Swapping side chains on a minibinder for a DUF2528 family protein

The target is a DUF2528 family protein, and the binder is a 66-residue helical minibinder. Each verdict below is a structure prediction model's opinion of the interface, not a laboratory result.

Target sequence: MTIKRYKIERDWGEGQVQLEIDHSILTPELAAEINEFWTGADERLDAADDNPVLAVIKIAGAEFMGWVLDANSSYSTESMQREFDQLEGWPSPHGIRLVGWDDRPDLDSSLMQVEEIEVPHG
Starting binder sequence: NEAIRRVEALFPFPKSSPKVRRLREAAERFLDTGDPEPLREVSDEHGEPRYYDEALELLRPARAAQ

Folding the sequences together gives this model.
């Protein structure tokens, strides 16, 4: 089966997006080309254990996560997909589809903590 | 230069963007003279001001080692 579903989440486990990847489209060769569009490609590959498909899945996850975490979010799966498909650096087709996400962090003010910090010298 | 490469990774610009050269030149200016202002300008234009502080954390040790 060439279509697989992935969960992408931050290290602290808060906020996640779910993507379906069509691996017949997002091949290692295409993923390598996508990863090379921006500077820092080698560093992204290193973090992904030299797997270009994994590197690209992480890039896409971060893009979608940015919209999910927007406090003014009225986004839908369809609107975020449209925005993603229009981003510079993503070919048409790319094989990446947003299928869902989990809850945003709870931003109720009662959960906030306040700490005075030292003003940097200078 | 390793510090410059790491700074470039903080600002994943399209490789065709003139900002790639501006960033490299700003980092080189800091390594050569200690002047951080060109780096701050590139970071502000990118809209990610926290990366300026991270870039300096990479560049300061490299400058001191020269």
């Amino acid at each position: 089966m060439t279509i697989k579903r992935y969960k992408i989440e931050r290290d602290w486990g808060e906020g996640q997006v779910q993507l379906e990847i069509d691996h017949s489209i997002l091949t290692p060769e295409l993923a390598a080309e996508i990863n090379e569009f921006w500077t820092g490609a080698d560093e992204r590959l290193d973090a992904a254990d030299d797997n270009p498909v994994l590197a690209v899945i992480k890039i896409a996850g971060a893009e979608f996560m940015g919209w999910v975490l927007d406090a003014n979010s009225s986004y839908s799966t369809e609107s975020m997909q449209r925005e993603f498909d229009q981003l510079e650096g993503w070919p048409s087709p790319h094989g990446i589809r947003l299928v869902g996400w989990d809850d945003r962090p709870d931003l109720d003010s009662s959960l906030m903590q306040v700490e005075e910090i030292e003003v940097p010298h200078g | 230069n390793e510090a410059i490469r790491r700074v470039e990774a903080l600002f994943p610009f399209p490789k065709s963007s003139p900002k790639v050269r501006r960033l490299r030149e700003a980092a080189e200016r800091f390594l050569d003279t200690g002047d951080p202002e060109p780096l701050r300008e590139v970071s502000d234009e990118h809209g990610e001001p926290r990366y300026y502080d991270e870039a300096l954390e990479l560049l300061r040790p490299a400058r001191a080692a020269q």

The starting binder lays its first helix, the loop after it and the start of its second helix against the target. On the target side, the site combines helix residues Glu36, Phe37, Ala41, Glu43, Arg44 and Ile59 with loop residues Trp38, Thr39, Gly40 and Glu88. In binder helix 1, Arg5 forms a salt bridge with target Glu43, Ala9 packs against that same glutamate, and the backbones of Glu8 and Phe11 hydrogen-bond to target Thr39. In the binder's loop, Phe13 makes backbone hydrogen bonds to Thr39, Pro14 rests on Phe37 and Trp38, and Lys15 pairs with Glu36. Val20, in binder helix 2, packs on Thr39. Each variant changes a few binder residues and is compared with the running best, which at first is this starting design.

1. What happens when three neighbors in the binder's loop change together, as p.Phe13Leu+p.Pro14Leu+p.Lys15Gln? The variant is strongly disfavored by the calculation, and the starting design stays the running best. The model finds no placement it trusts, so there are no new contacts to read. Before the swaps, Lys15 held a salt bridge with target Glu36, and its side chain also hydrogen-bonded to that residue's backbone. Glutamine is neutral, so losing the charge pair probably hurts, though the three swaps can't be separated.

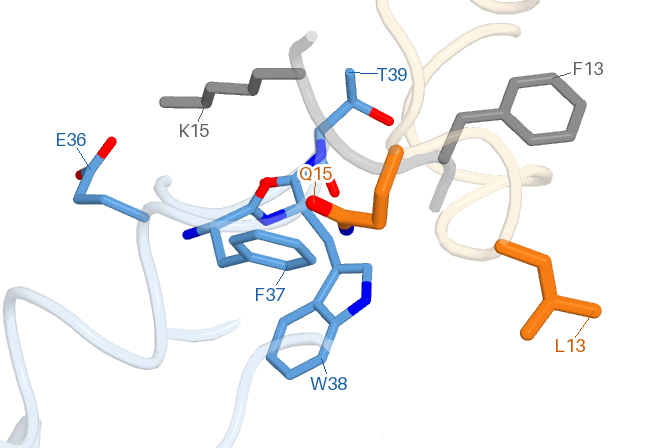
Binder swaps p.Phe13Leu and p.Lys15Gln laid onto the earlier design's pose, old side chains gray, new ones orange, and target Glu36, Phe37, Trp38 and Thr39 blue. Each close-up shows one of several predicted models, with close polar atoms joined by dashes; the discussion ignores those that don't recur across predictions.

2. Can the binder take p.Arg5Asn+p.Glu8Asp in helix 1 along with p.Lys15Glu in the loop? By the score this variant is far inferior, and the running best is unchanged. Again the predicted complex is too uncertain to give contacts. Arg5 and Lys15 had each paired with a target glutamate, Glu43 and Glu36 respectively. A glutamate at binder position 15 would put negative charge beside negative charge, a likely source of repulsion.

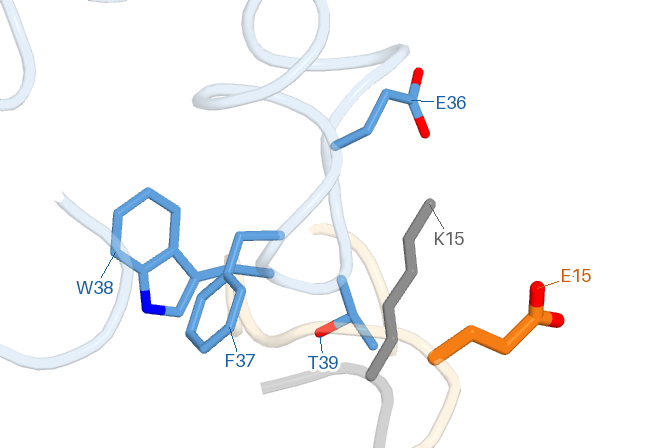
Binder swap p.Lys15Glu laid onto the earlier design's pose, with target Glu36, Phe37, Trp38 and Thr39.

3. How does the site respond to two large aromatics and a small polar residue, p.Ala9Phe+p.Phe13Trp+p.Pro14Ser? The calculation strongly disfavors the variant, so nothing carries forward. No dependable pose emerges. Ala9 is a small residue on binder helix 1, packed against target Glu43, and phenylalanine is much bulkier. Crowding there is a plausible cause, but the two loop swaps could share the blame.

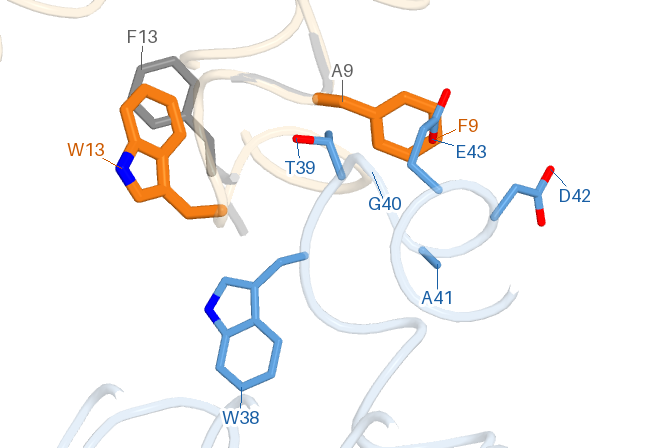
Binder swaps p.Phe13Trp and p.Ala9Phe laid onto the earlier design's pose, with target Trp38, Thr39, Gly40, Ala41, Asp42 and Glu43.

4. Could an aromatic stand in for the loop lysine, in p.Glu8Arg+p.Phe13Met+p.Lys15Tyr? This variant is far inferior by the score, and the starting design remains the one to beat. The model can't settle on an interface. Tyrosine can pack and hydrogen-bond, but it lacks lysine's positive charge, so the salt bridge with target Glu36 would go. That may matter here, alongside whatever the swaps at 8 and 13 do.

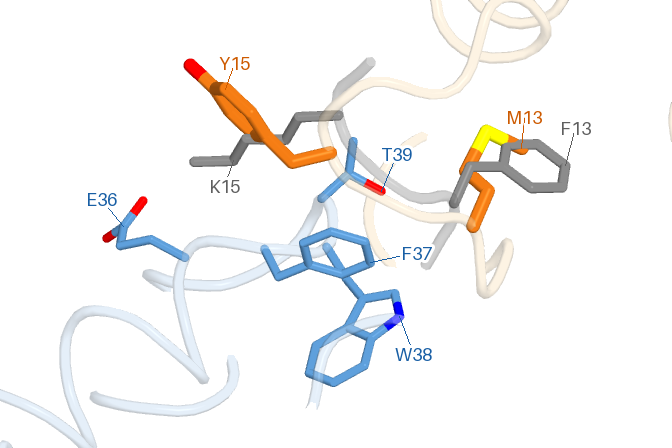
Binder swaps p.Lys15Tyr and p.Phe13Met laid onto the earlier design's pose, with target Glu36, Phe37, Trp38 and Thr39.

5. What does p.Pro12Met in the loop do when it arrives with p.Val20Ala in helix 2 and p.His46Tyr in helix 3? The variant is favored by the calculation and becomes the new running best, carrying all three swaps forward. Pro12 had only grazed the target, whereas Met12 packs on target Trp38, Arg44 and Ile59. There are losses too: Ala20 merely brushes Thr39, and Phe11 gives up its backbone hydrogen bond to that residue. Position 46 has no steady target contact before or after. Methionine's longer nonpolar side chain probably accounts for the new packing, though the gain belongs to the set.

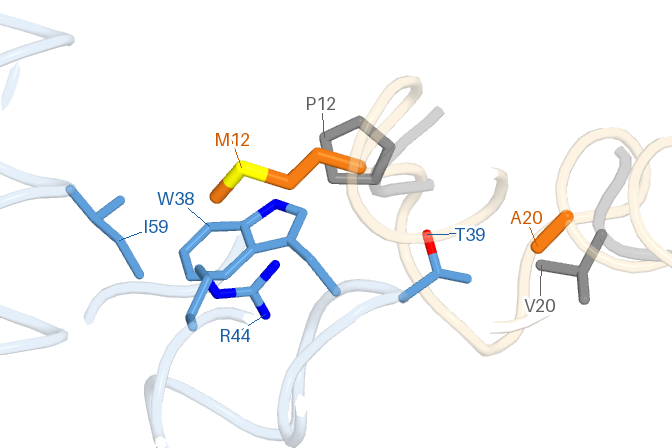
Binder swaps p.Pro12Met and p.Val20Ala, with target Trp38, Thr39, Arg44 and Ile59.

6. Does the improved binder accept p.Arg6Glu+p.Ala9Leu in helix 1 and p.Lys15Ile in the loop? It is strongly disfavored by the calculation, and the Met12 design stays in place. Confidence in the pose collapses. In the running best, Arg6 lightly touches target Glu43, Ala9 packs on Gly40 and Glu43, and Lys15 still pairs with Glu36. Isoleucine is nonpolar and can't replace that charge pair, which is one likely cost among three swaps.

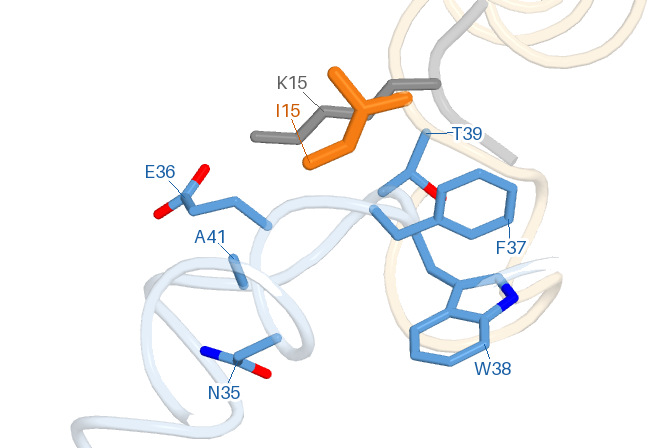
Binder swap p.Lys15Ile laid onto the earlier design's pose, with target Asn35, Glu36, Phe37, Trp38, Thr39 and Ala41.

7. What if the loop phenylalanine shrinks, in p.Phe13Val+p.Lys19Ala+p.Arg60Glu? By the score this variant is superior, and all three swaps join the running best. Val13 keeps the backbone hydrogen bonds to target Thr39 and now packs on it as well. Lys15 loses its side-chain hydrogen bond to the backbone of Glu36 but keeps the salt bridge. Positions 19 and 60, in binder helices 2 and 4, have no steady target contact in either design. The smaller valine may simply fit better against Thr39, but the swaps were not tested apart.

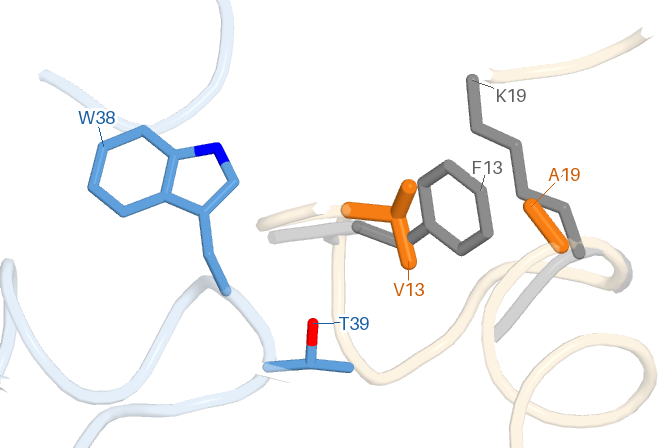
Binder swaps p.Phe13Val and p.Lys19Ala, with target Trp38 and Thr39.

8. Can asparagine replace the loop proline, in p.Arg5Leu+p.Pro14Asn? The variant is far inferior by the score, and the Val13 design is kept. This time the contacts can still be read. Asn14 stays packed on target Phe37 and gains a hydrogen bond to Glu88, but loses Trp38. Leu5 drops Arg5's slight touch on Glu43. Lys15 regains its side-chain hydrogen bond to the Glu36 backbone while losing its packing there. Trading nonpolar proline for polar asparagine may weaken the fit to Trp38, yet these modest changes don't fully explain so large a drop.

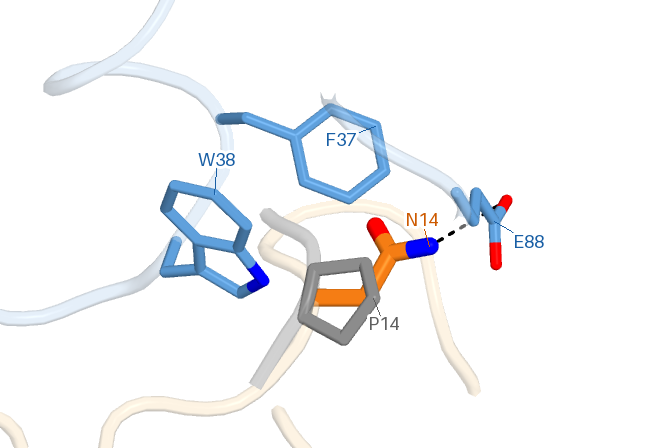
Binder swap p.Pro14Asn, with target Phe37, Trp38 and Glu88.

9. If the positive charge at position 15 is kept, how does p.Glu8Trp+p.Pro14Leu+p.Lys15Arg fare? The calculation strongly disfavors it, and the running best stands. No credible pose is available for comparison. Arginine could in principle still pair with target Glu36, so loss of charge is not an obvious explanation. Leucine is as nonpolar as proline but more flexible, so the loop may lose useful stiffness where Pro14 had packed on Phe37 and Trp38.

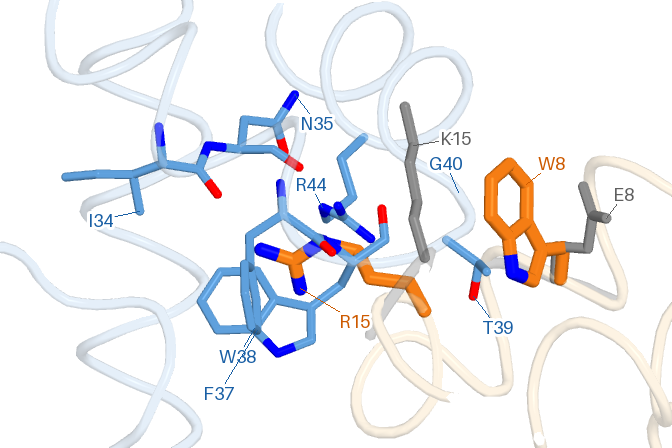
Binder swaps p.Lys15Arg and p.Glu8Trp laid onto the earlier design's pose, with target Ile34, Asn35, Phe37, Trp38, Thr39, Gly40 and Arg44.

10. How much side chain does the loop need, judging by p.Arg5Gln+p.Met12Leu+p.Val13Ala? This variant is far inferior by the score, so its swaps are dropped. The interface is not confidently modelled. Met12 had packed on target Trp38, Arg44 and Ile59, and Val13 on Thr39. Alanine offers less surface than valine, so weaker packing at 13 is a reasonable suspicion, not an isolated cause.

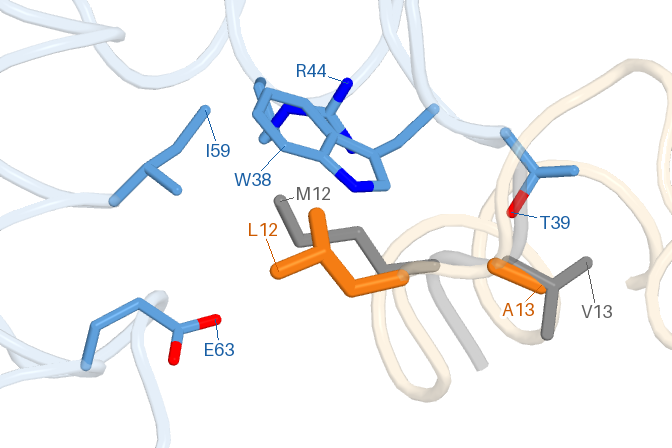
Binder swaps p.Met12Leu and p.Val13Ala, with target Trp38, Thr39, Arg44, Ile59 and Glu63.

11. Would bulkier loop residues serve, as in p.Met12Phe+p.Pro14Ile+p.Lys15Tyr? The variant is strongly disfavored by the calculation, and the running best is untouched. The model offers no reliable arrangement. Phenylalanine and isoleucine keep positions 12 and 14 nonpolar, but tyrosine again removes the positive charge that faced target Glu36. That loss probably contributes, with the other two swaps also in play.

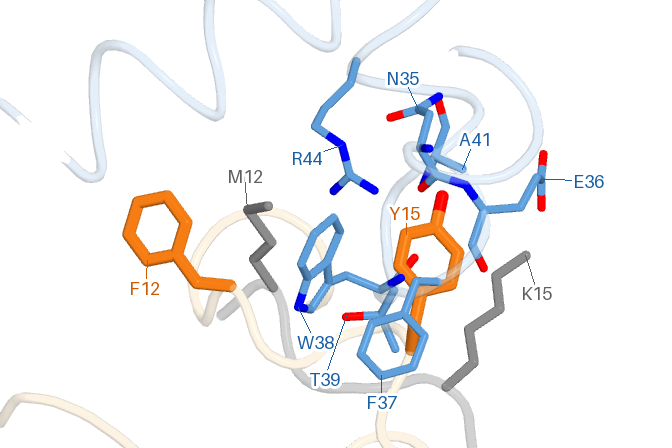
Binder swaps p.Lys15Tyr and p.Met12Phe laid onto the earlier design's pose, with target Asn35, Glu36, Phe37, Trp38, Thr39, Ala41 and Arg44.

12. Is leucine an alternative to valine at position 13, in p.Glu2Arg+p.Val13Leu+p.Glu28Arg? By the score the variant is on a par with the running best, which is therefore retained. Leu13 keeps the backbone hydrogen bonds to target Thr39 but not the packing. Lys15 regains its side-chain hydrogen bond to the Glu36 backbone, yet loses packing on Glu36, Phe37 and Thr39. Arg2 lightly touches Glu43, perhaps drawn by opposite charge, and position 28 stays clear of the target. The gains and losses may roughly cancel.

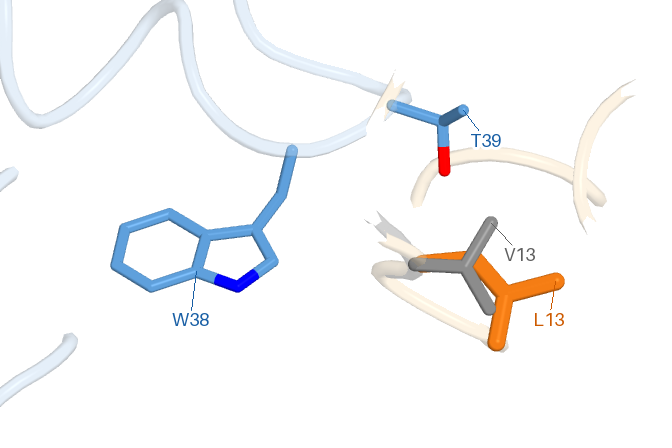
Binder swap p.Val13Leu, with target Trp38 and Thr39.

13. What does an acidic residue do in the loop, in p.Arg6Asn+p.Met12Leu+p.Pro14Glu? The variant is far inferior by the score, and the running best holds. There is no firm pose to inspect. Pro14 had packed on target Phe37 and Trp38, both aromatic. Glutamate brings a charge to that nonpolar contact, a poor match on general grounds, though the swaps at 6 and 12 may add to the damage.

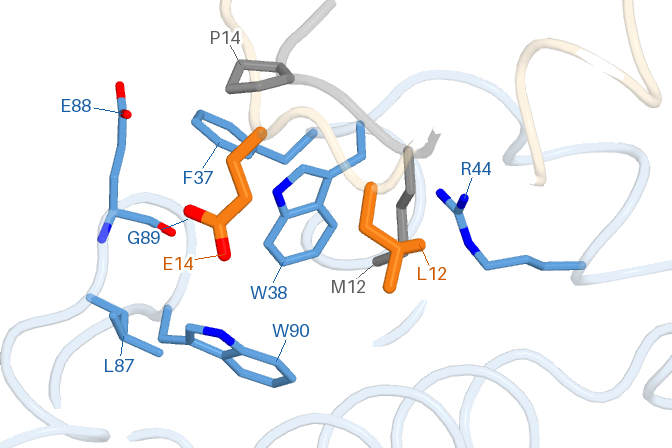
Binder swaps p.Met12Leu and p.Pro14Glu laid onto the earlier design's pose, with target Phe37, Trp38, Arg44, Leu87, Glu88, Gly89 and Trp90.

14. With p.Pro14Leu+p.Lys15Arg present once more, does a gentler change in helix 1, p.Glu8Gln, alter the picture? The calculation strongly disfavors this variant too, and nothing is carried forward. The pose is again unreliable. Glutamine is close to glutamate in size, so a bulky tryptophan at position 8 isn't needed for this pair of loop swaps to end badly. Loss of proline's stiffness remains a possible reason, but Gln8 and Arg15 are not cleared.

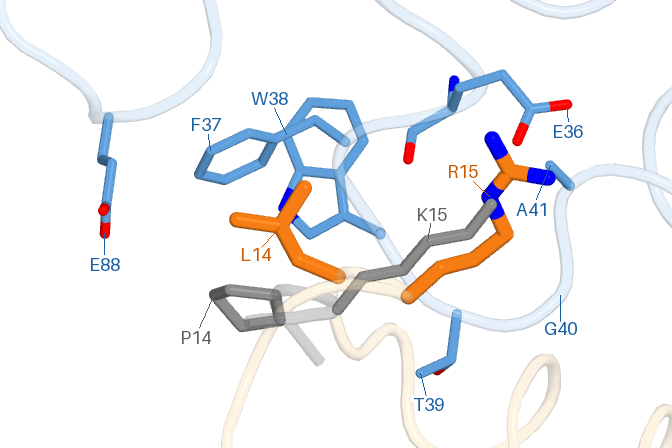
Binder swaps p.Lys15Arg and p.Pro14Leu laid onto the earlier design's pose, with target Glu36, Phe37, Trp38, Thr39, Gly40, Ala41 and Glu88.

15. With positions 13 to 15 left alone, how does p.Glu8Leu+p.Met12Ile do? It is far inferior by the score, and the running best stays. The model loses its grip on the interface. Glu8 had packed on target Thr39, with its backbone hydrogen-bonded there, and Met12 had covered Trp38, Arg44 and Ile59. Isoleucine is nonpolar but shorter and stiffer than methionine, so it may not reach the same surface; Leu8 could matter as well.

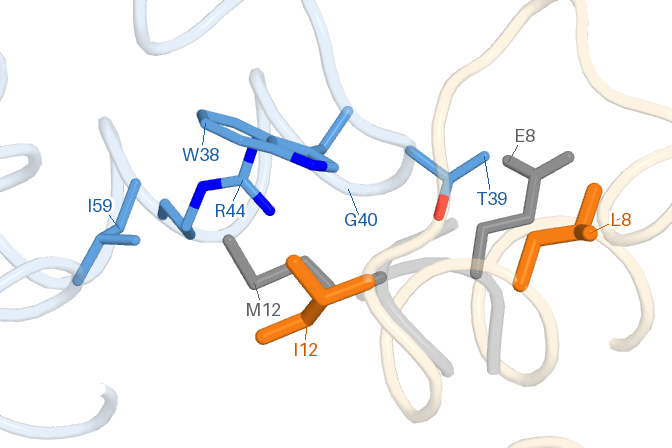
Binder swaps p.Met12Ile and p.Glu8Leu, with target Trp38, Thr39, Gly40, Arg44 and Ile59.

16. Could the shorter acid work at position 14, in p.Arg6Asn+p.Val13Met+p.Pro14Asp? This variant is strongly disfavored by the calculation, leaving the running best as it was. No trustworthy contacts come out. Aspartate, like glutamate, puts a negative charge where nonpolar proline had met target Phe37 and Trp38. That mismatch is a likely factor, although Asn6 and Met13 changed at the same time.

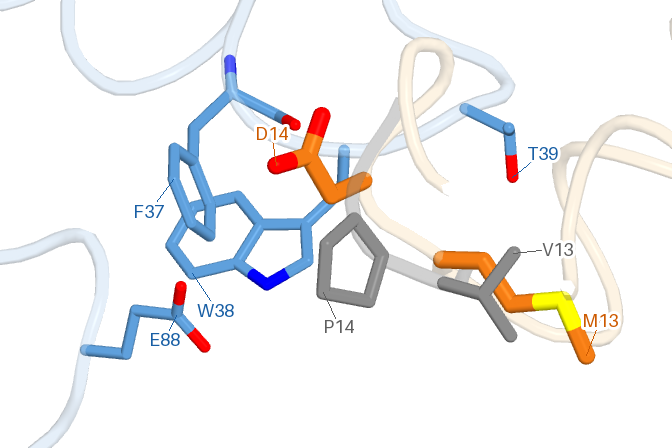
Binder swaps p.Pro14Asp and p.Val13Met laid onto the earlier design's pose, with target Phe37, Trp38, Thr39 and Glu88.

17. Can the helix 1 face be made greasier with p.Glu8Ile+p.Ala9Met, alongside p.Val13Thr in the loop? The variant is far inferior by the score, and its swaps are discarded. The predicted pose is not dependable. Ala9 had packed on target Gly40 and Glu43. Methionine is much larger than alanine and may not fit in that space, but the other two swaps keep this from being a clean test.

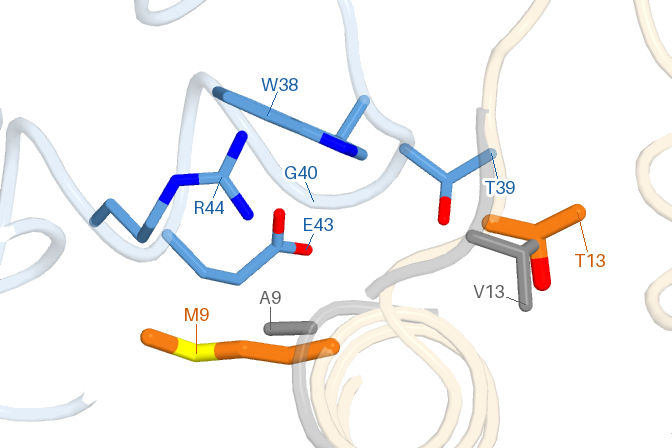
Binder swaps p.Val13Thr and p.Ala9Met, with target Trp38, Thr39, Gly40, Glu43 and Arg44.

18. What can p.Arg22Leu+p.Ser43Ala do, in binder helices 2 and 3? The variant is favored by the calculation and becomes the running best. Neither position has a steady target contact before or after, so the contacts don't explain the gain. An effect on the binder's own fold is possible, but nothing here shows it.

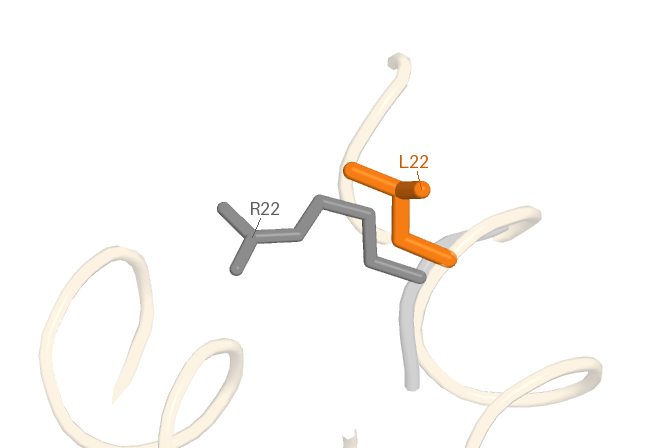
Binder swap p.Arg22Leu, with no target residue close enough to be drawn.

That variant is the overall best, and the calculation favors it strongly over the starting design. It carries p.Pro12Met+p.Phe13Val+p.Lys19Ala+p.Val20Ala+p.Arg22Leu+p.Ser43Ala+p.His46Tyr+p.Arg60Glu, and its interface is predicted with confidence.

Final binder sequence: NEAIRRVEALFMVPKSSPAARLLREAAERFLDTGDPEPLREVADEYGEPRYYDEALELLEPARAAQ

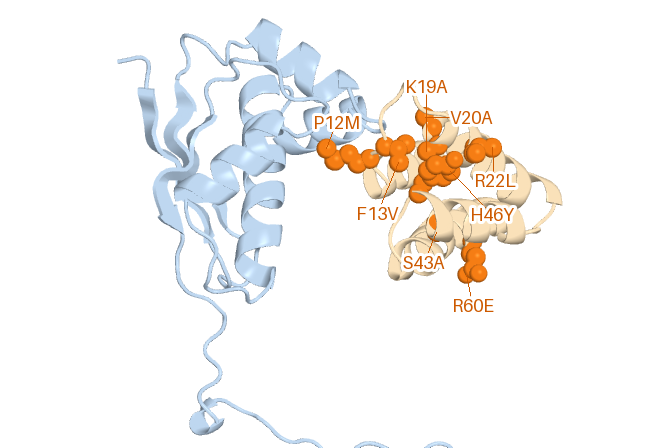
The whole final complex, target pale blue and binder pale orange, with the side chains that differ from the start as orange spheres.

What does this target want from a binder? The predictions favor a compact loop, binder positions 12 to 15, backed by helix 1. At 12, a long, flexible nonpolar side chain suits target Trp38, Arg44 and Ile59: methionine came in with a gain, while variants with leucine, isoleucine or phenylalanine there all fell far behind. At 13, valine is the favored choice and leucine held level in one later variant; the backbone hydrogen bonds to Thr39 are the constant feature. At 14, keep proline against Phe37 and Trp38. Every variant that replaced it, whether with a nonpolar, polar or acidic residue, did much worse. At 15, keep lysine, whose positive charge answers Glu36. Neutral and acidic replacements are best avoided, and even arginine appeared only in failing sets.

On helix 1, position 9 appears to need something small beside Gly40 and Glu43, since variants with phenylalanine, leucine or methionine there all failed. Glutamate at 8 is the safe choice, although its hydrogen bond to Thr39 comes from the backbone, so the side chain's own role is unclear. Most of these swaps came in groups, so they are cautions rather than proofs about single residues. Finally, the gain from positions 22 and 43 suggests that residues away from the interface deserve attention too, even when the contacts can't say why.